A glutamate on a short helix stands out at this site, a negative charge beside a patch of leucines, alanines and proline. The target is a beta-ketoacyl-[acyl-carrier-protein] synthase III C-terminal domain-containing protein from the Terrabacteria group, possibly just one domain of it, and the binder is a nanobody. All structures and binding outcomes here are predicted by computation; none is measured.

Target: MKERLDPVTLPNFLRVIHGACERSGYSPEAIDFLAVLHTKRSLHDQLLAALGLRDDQSVYLDHTGHISAADPLIALYEGRRTGRLREGALAVAASAGTGYSWGAVAIEWGER

Starting nanobody: EVQLVESGGGLVQAGGSLRLSCVASGITIGSRTMAWYRQPPGNERDWVATIRGSGTFYADSVKGRFTVSRDNAKNTLYLQMNSLEPEDTATYYCWDLRTFIWGQGTLVTVSS

Modelled complex:
Amino acid sequence: MKERLDPVTLPNFLRVIHGACERSGYSPEAIDFLAVLHTKRSLHDQLLAALGLRDDQSVYLDHTGHISAADPLIALYEGRRTGRLREGALAVAASAGTGYSWGAVAIEWGER
Amino acid sequence: EVQLVESGGGLVQAGGSLRLSCVASGITIGSRTMAWYRQPPGNERDWVATIRGSGTFYADSVKGRFTVSRDNAKNTLYLQMNSLEPEDTATYYCWDLRTFIWGQGTLVTVSS
Repeated sequence: MKERLDPVTLPNFLRVIHGACERSGYSPEAIDFLAVLHTKRSLHDQLLAALGLRDDQSVYLDHTGHISAADPLIALYEGRRTGRLREGALAVAASAGTGYSWGAVAIEWGER
Repeated sequence: EVQLVESGGGLVQAGGSLRLSCVASGITIGSRTMAWYRQPPGNERDWVATIRGSGTFYADSVKGRFTVSRDNAKNTLYLQMNSLEPEDTATYYCWDLRTFIWGQGTLVTVSS
């Protein structure tokens, strides 16, 4: 049986976010904005709350279920457009899904 | 070397109260983001509450009944649980975001 990647769950999201922060030398507590792939709203809300983030420190993507790899980029774009993601913020972009590679990256957000 | 040790669990009748403690060693809890999770018998570990700096966050199922707090002088995280229901029966775990370390758990049993 071909091994599938970890399921899309709260502990798995937290693990990859933690790993991205470790690799980049940032504390997970410094996260200002979270850009994650489209998932159920309940999981999205729990992830924010578990990280101690407010609703305005992320963007929930209602209509991006077909393009999971692009979801974090779309969330970053919408975050910037709506003023939720500002210059100097630490953003974490995370993508995870059944059958796909897990990935996360920490980004110090800035113009230019 | 980092340890989180939970205590204060036990058997309580529905409607009762318990206060759980999580004593940290190897870290100073300070203003760190820390959380309580619970694992009901035969189920997955669920998020309960988070404290980040002075902010607190709660799962909908416990909001208004549970309060997370800390005492930095004792390096201890607390979970005050009021109006307990049988559905609150679980092993409760303390968790530290920065280190991704879990405690060993304390069992809470709520009898009807």

Numbering runs sequentially along each chain, without an antibody scheme. Every change is made in the binder's current lead, initially the starting design.

## Trial 1: positions 32 and 97

What do R32Q and L97K do together? The binder's Arg32, in CDR1, grazes the target's glutamate, Glu29. Leu97, in CDR3, rests against the target's Pro28 and Leu51.

Result: The pair is predicted to be very harmful, leaving no reliable binding pose. A charged lysine may suit that nonpolar patch poorly, though neither change is tested alone.

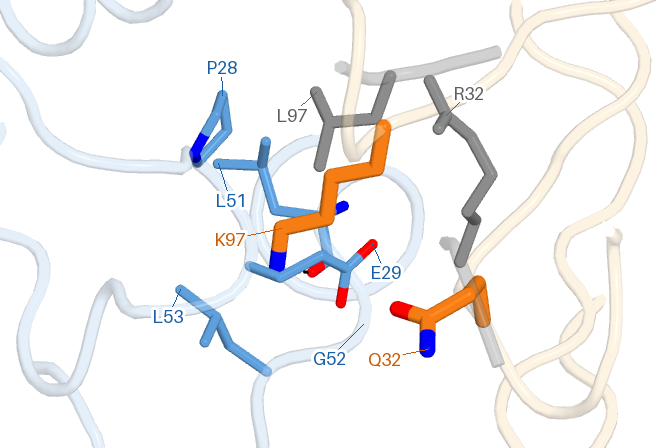
R32Q and L97K near the target's Pro28, Glu29 and Leu51, with old side chains gray, new ones orange and target residues blue. Only one of the repeated predictions is pictured each time, with dashes for its possible hydrogen bonds; the text goes by what most predictions agree on, which may be fewer bonds.

## Trial 2: position 100

How does F100Y fare? Phe100, in CDR3, lies against the target's Leu14, Arg15 and His18.

Result: The added hydroxyl is predicted to be harmless but brings no advantage, so Phe100 stays. Tyrosine keeps the same partners, suggesting that the shared ring does the work.

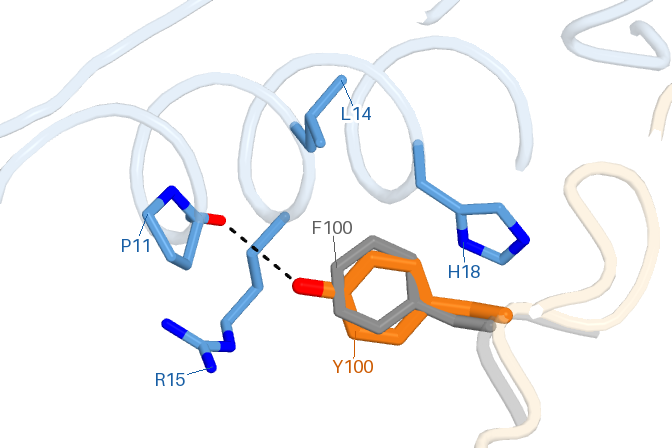
F100Y beside the target's Leu14, Arg15 and His18.

## Trial 3: positions 57 and 95

What follows from F57A with W95Y? Phe57, in CDR2, covers the target's Ala49 and Gly52, while Trp95, in CDR3, meets its Leu14.

Result: Together they are predicted to be severely harmful, and no dependable complex emerges. Both shrink an aromatic side chain, so lost packing is a plausible cause.

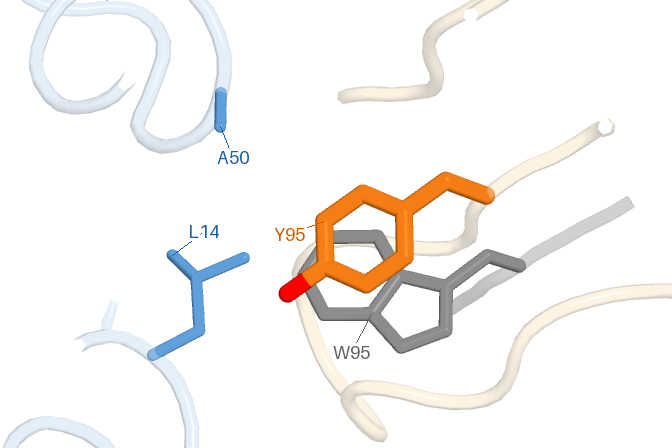
W95Y beside the target's Leu14 and Ala50.

## Trial 4: positions 50 and 52

How does CDR2 respond to T50L and R52H? Thr50 hydrogen-bonds to the backbone of the target's Ala49 and touches Ala50. Arg52 bonds to the target backbone at Glu29 and Leu51 and lies against Gly52.

Result: This combination is predicted to be very harmful, with no convincing pose. Leucine adds bulk without a hydroxyl and histidine lacks arginine's reach; either could be responsible.

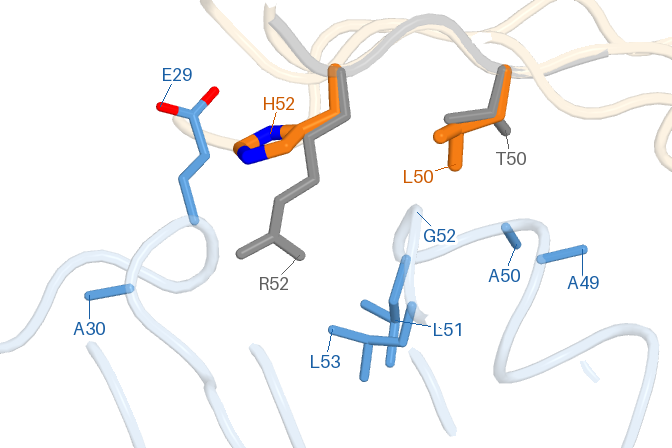
T50L and R52H overlaid on the lead's pose, near the target's Glu29, Ala49, Ala50 and Gly52.

## Trial 5: position 32

What is the effect of R32Y? Arg32 only brushes the target's Glu29.

Result: Tyrosine is predicted to be helpful and enters the current lead. Its ring settles against Glu29, although the binder's Arg98 loses its salt bridge there, Thr33 stops packing on Glu29, and Trp95 leaves the target's Leu14. This trade does not clearly explain the gain.

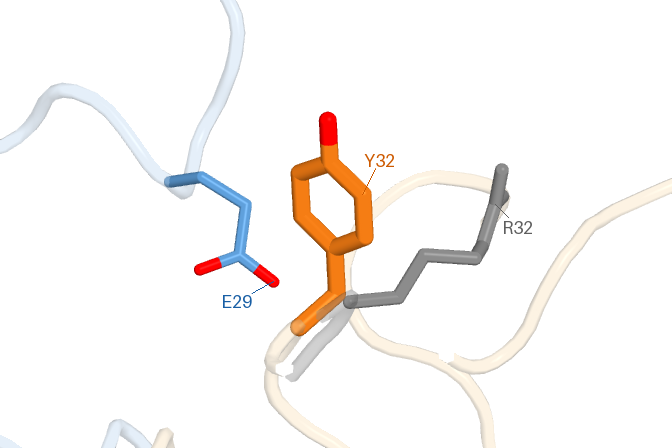
R32Y beside the target's Glu29.

## Trial 6: position 33

What happens with T33R? Thr33, in CDR1, hydrogen-bonds to the target's Glu29 through both backbone and side chain.

Result: The change is predicted to be highly harmful, and the binder finds no reliable placement. Despite its complementary charge, arginine is probably too long to reproduce threonine's close fit.

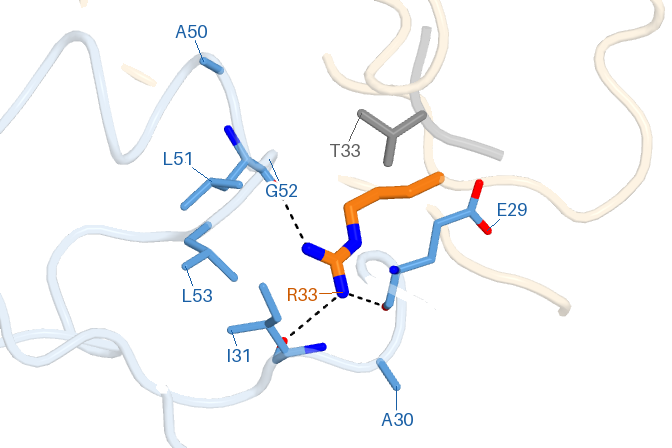
T33R near the target's Glu29, Leu51 and Gly52.

## Trial 7: positions 55 and 57

What comes of G55S and F57W in CDR2? Gly55 has no lasting contact with the target, and Phe57 lies over its Ala49 and Gly52.

Result: The pair is predicted to be helpful, and both changes carry forward. Trp57 covers the same residues, Ser55 makes no steady contact, and the binder's Arg52 gains a bond to the backbone of the target's Gly52. A broader ring may suit this surface, but serine could also influence the loop's shape.

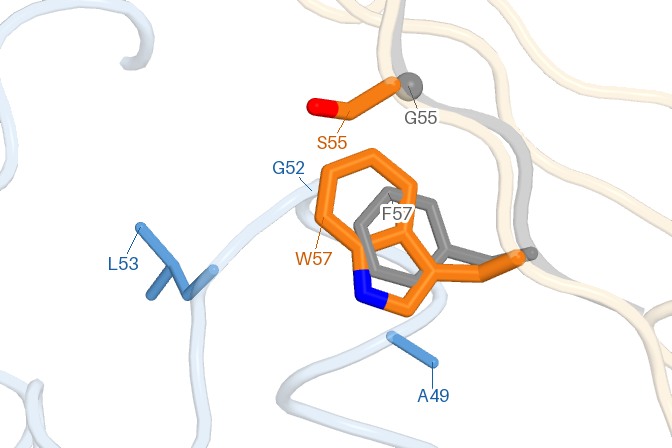
G55S and F57W with the target's Ala49, Gly52 and Leu53.

## Trial 8: position 50

How does T50K fare? Thr50 now bonds to the target backbone at Ala49 and Ala50, and touches the latter.

Result: Lysine is predicted to be very harmful, giving no trustworthy pose. There may be too little room against this helix for a long, charged side chain.

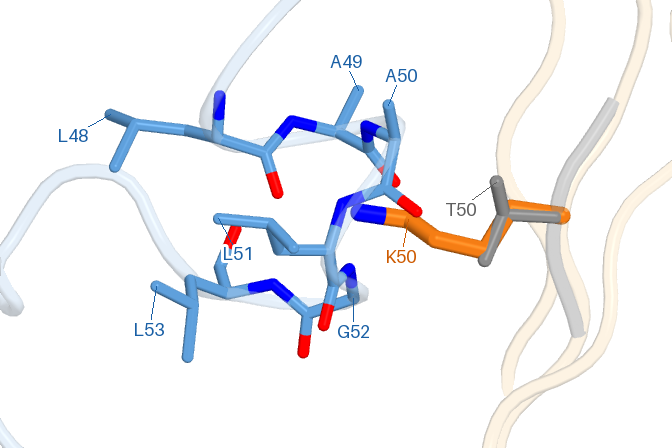
T50K overlaid on the lead's pose, near the target's Ala49 and Ala50.

## Trial 9: position 32

What does Y32F do? Tyr32 rests against the target's Glu29.

Result: Removing the hydroxyl is predicted to be harmless, with no gain, and Tyr32 remains. Phenylalanine makes the same contact, so the hydroxyl appears dispensable.

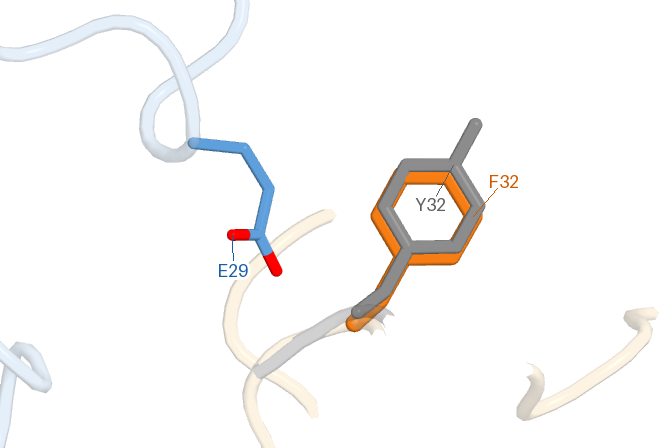
Y32F beside the target's Glu29.

## Trial 10: position 57

What follows from W57S? Trp57 spans the target's Ala49 and Gly52.

Result: Serine is predicted to be harmful, and the current lead keeps tryptophan. Ser57 holds no steady contact, suggesting that these small target residues need a large partner to reach them.

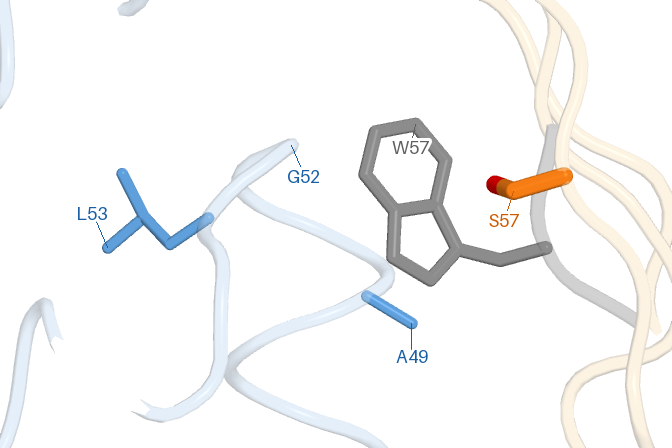
W57S near the target's Ala49 and Gly52.

## Trial 11: position 32

How does the reversal Y32R fare? Tyr32 still leans on the target's Glu29.

Result: Restoring arginine is predicted to be harmless, though no better, so Tyr32 stays. Arg32 scarcely reaches Glu29, and neighboring contacts reshuffle: the binder's Thr33 trades a hydrogen bond for packing, and Arg52 loses a salt bridge to Glu29. Tyrosine's earlier advantage thus looks uncertain or dependent on the surrounding sequence.

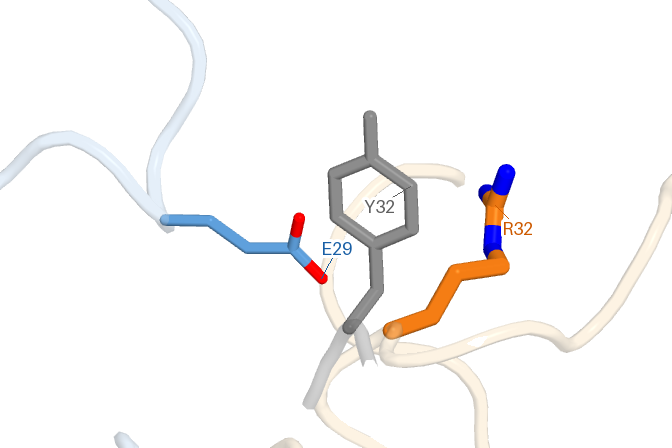
Y32R beside the target's Glu29.

## Trial 12: positions 33 and 97

What do T33R and L97V do together? Thr33 hydrogen-bonds to the target's Glu29, while Leu97 touches its Pro28 and Glu29.

Result: They are predicted to be severely harmful, with no credible pose. T33R does this alone, so the trial says little about valine.

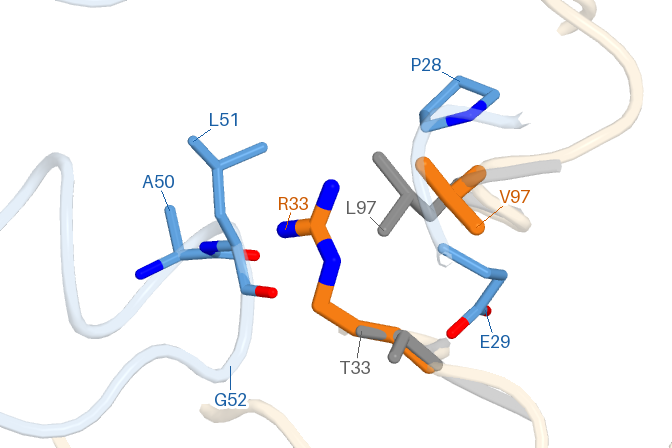
T33R and L97V overlaid on the lead's pose, near the target's Pro28, Glu29 and Leu51.

## Trial 13: position 97

What is the effect of L97I? Leu97 sits against the target's Pro28 and Glu29.

Result: Moving the branch point is predicted to be harmful, so leucine stays. Ile97 keeps both partners and adds the target's Leu51, but the binder's Arg52 loses its bond to that residue's backbone and Arg98 stops packing on Glu29. Isoleucine's shape may unsettle its neighbors.

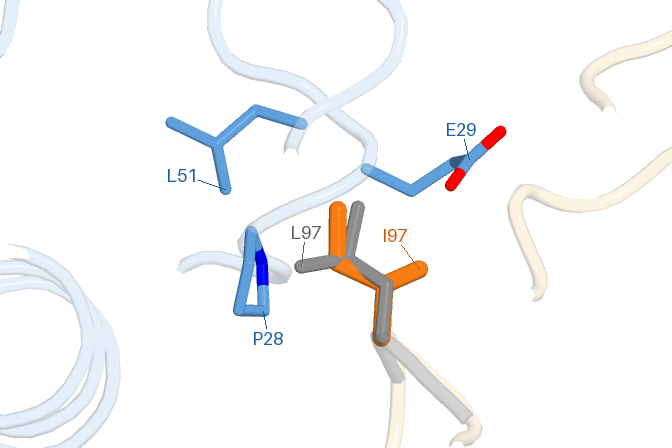
L97I among the target's Pro28, Glu29 and Leu51.

## Trial 14: position 52

What happens with R52K? Arg52 bonds to the target backbone at Glu29, Leu51 and Gly52, forms a salt bridge with Glu29 and packs against Gly52.

Result: Lysine is predicted to be harmless, without improving on Arg52, which remains. Only the packing on Gly52 persists, so a long, positive side chain may matter more than any particular bond.

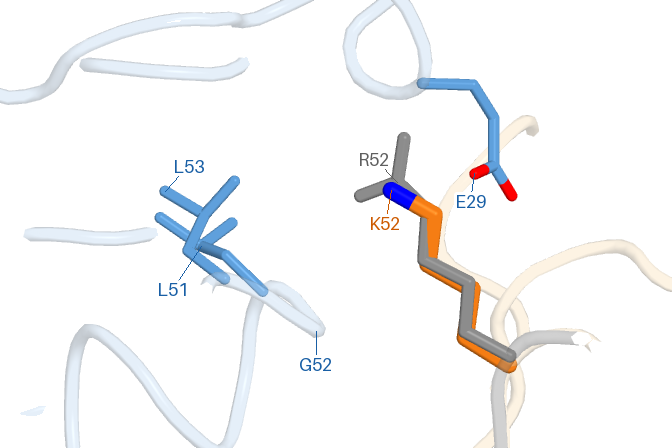
R52K near the target's Glu29, Leu51 and Gly52.

## Trial 15: position 50

What does T50P do? Thr50 touches the target's Ala50 and bonds to the backbone there and at Ala49.

Result: Proline is predicted to be helpful and joins the current lead. The pose shifts, Pro50 rests on Ala49, and the binder's framework Tyr37 now packs on Ala50 and bonds to the target backbone at Gln46 and Ala50. The binder's Trp47 leaves Ala50, and Trp57 leaves Ala49. A compact ring may let the framework seat better, outweighing threonine's lost bonds.

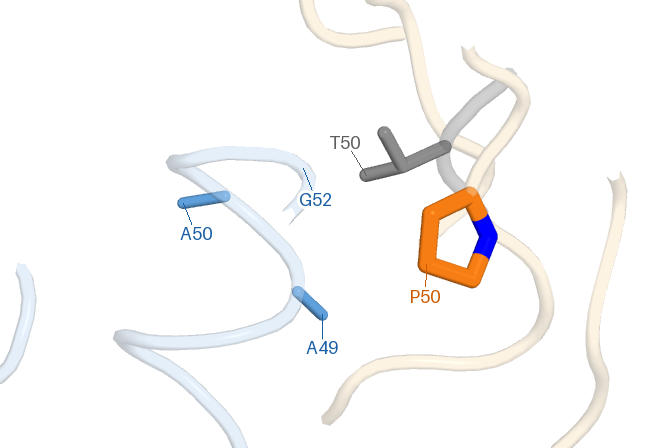
T50P beside the target's Ala49, Ala50 and Gly52.

## Trial 16: position 52

How does R52L fare? Arg52 still bonds to the target backbone at Glu29, Leu51 and Gly52, and lies against Gly52.

Result: Leucine is predicted to be very harmful, and no dependable pose remains. Unlike arginine or lysine, it offers neither charge nor hydrogen-bond donors, probably a poor match for backbone carbonyls.

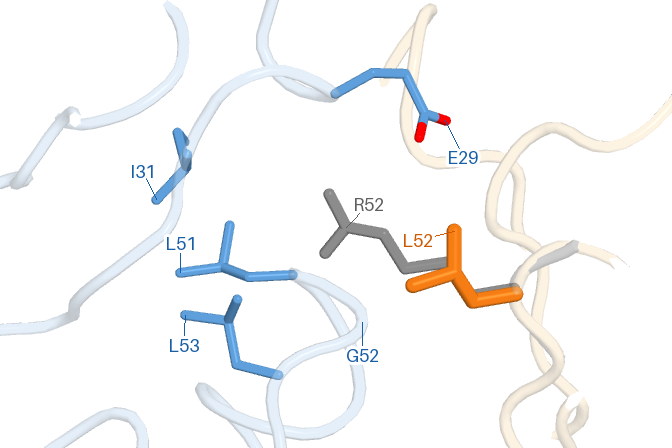
R52L overlaid on the lead's pose, near the target's Glu29, Leu51 and Gly52.

## Trial 17: position 100

What comes of F100D? Phe100 now nestles among the target's Leu14, Ile17, His18 and Pro28.

Result: Aspartate is predicted to be highly harmful, leaving no reliable complex. A small, charged group likely cannot replace a ring on this largely nonpolar surface.

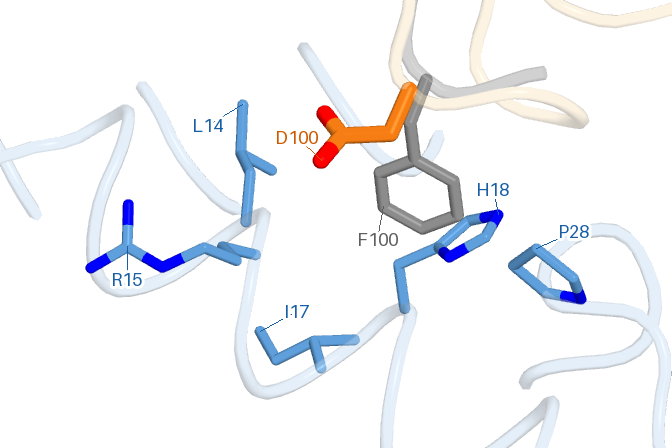
F100D near the target's Leu14, Ile17, His18 and Pro28.

## What the target wants

The best design overall comes from trial 15 and carries R32Y, T50P, G55S and F57W. It is predicted to be far better than the start, with a confidently modelled interface.

Final nanobody: EVQLVESGGGLVQAGGSLRLSCVASGITIGSYTMAWYRQPPGNERDWVAPIRGSSTWYADSVKGRFTVSRDNAKNTLYLQMNSLEPEDTATYYCWDLRTFIWGQGTLVTVSS

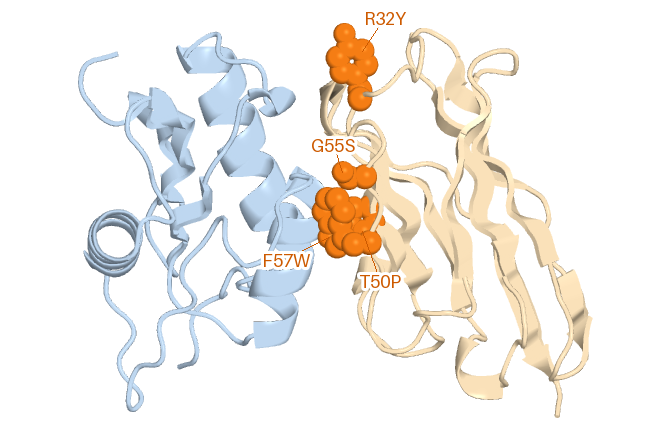
The final complex, with the target pale blue, the binder pale orange and side chains that differ from the start as orange spheres.

Around the target's Glu29 and the backbone at Leu51 and Gly52, the predictions favor a small threonine at binder position 33 and a long, positive arginine or lysine at 52. Position 32 is more forgiving, accepting tyrosine, phenylalanine or arginine.

On the nonpolar patch from the target's Leu14 to Pro28, they favor phenylalanine or tyrosine at binder position 100 and leucine at 97. Trp95 packs nearby, though it is never changed alone.

Against the helix bearing the target's Gln46, Ala49 and Ala50, they favor a compact residue at binder position 50, preferably proline, with framework Tyr37 and Trp47 adding contacts. A large aromatic at 57 covers the adjoining loop, at the target's Gly52 and Arg54.

The substitutions to avoid, on these predictions, are long charged side chains at binder positions 33 and 50, leucine at 52, serine at 57, isoleucine at 97 and aspartate at 100.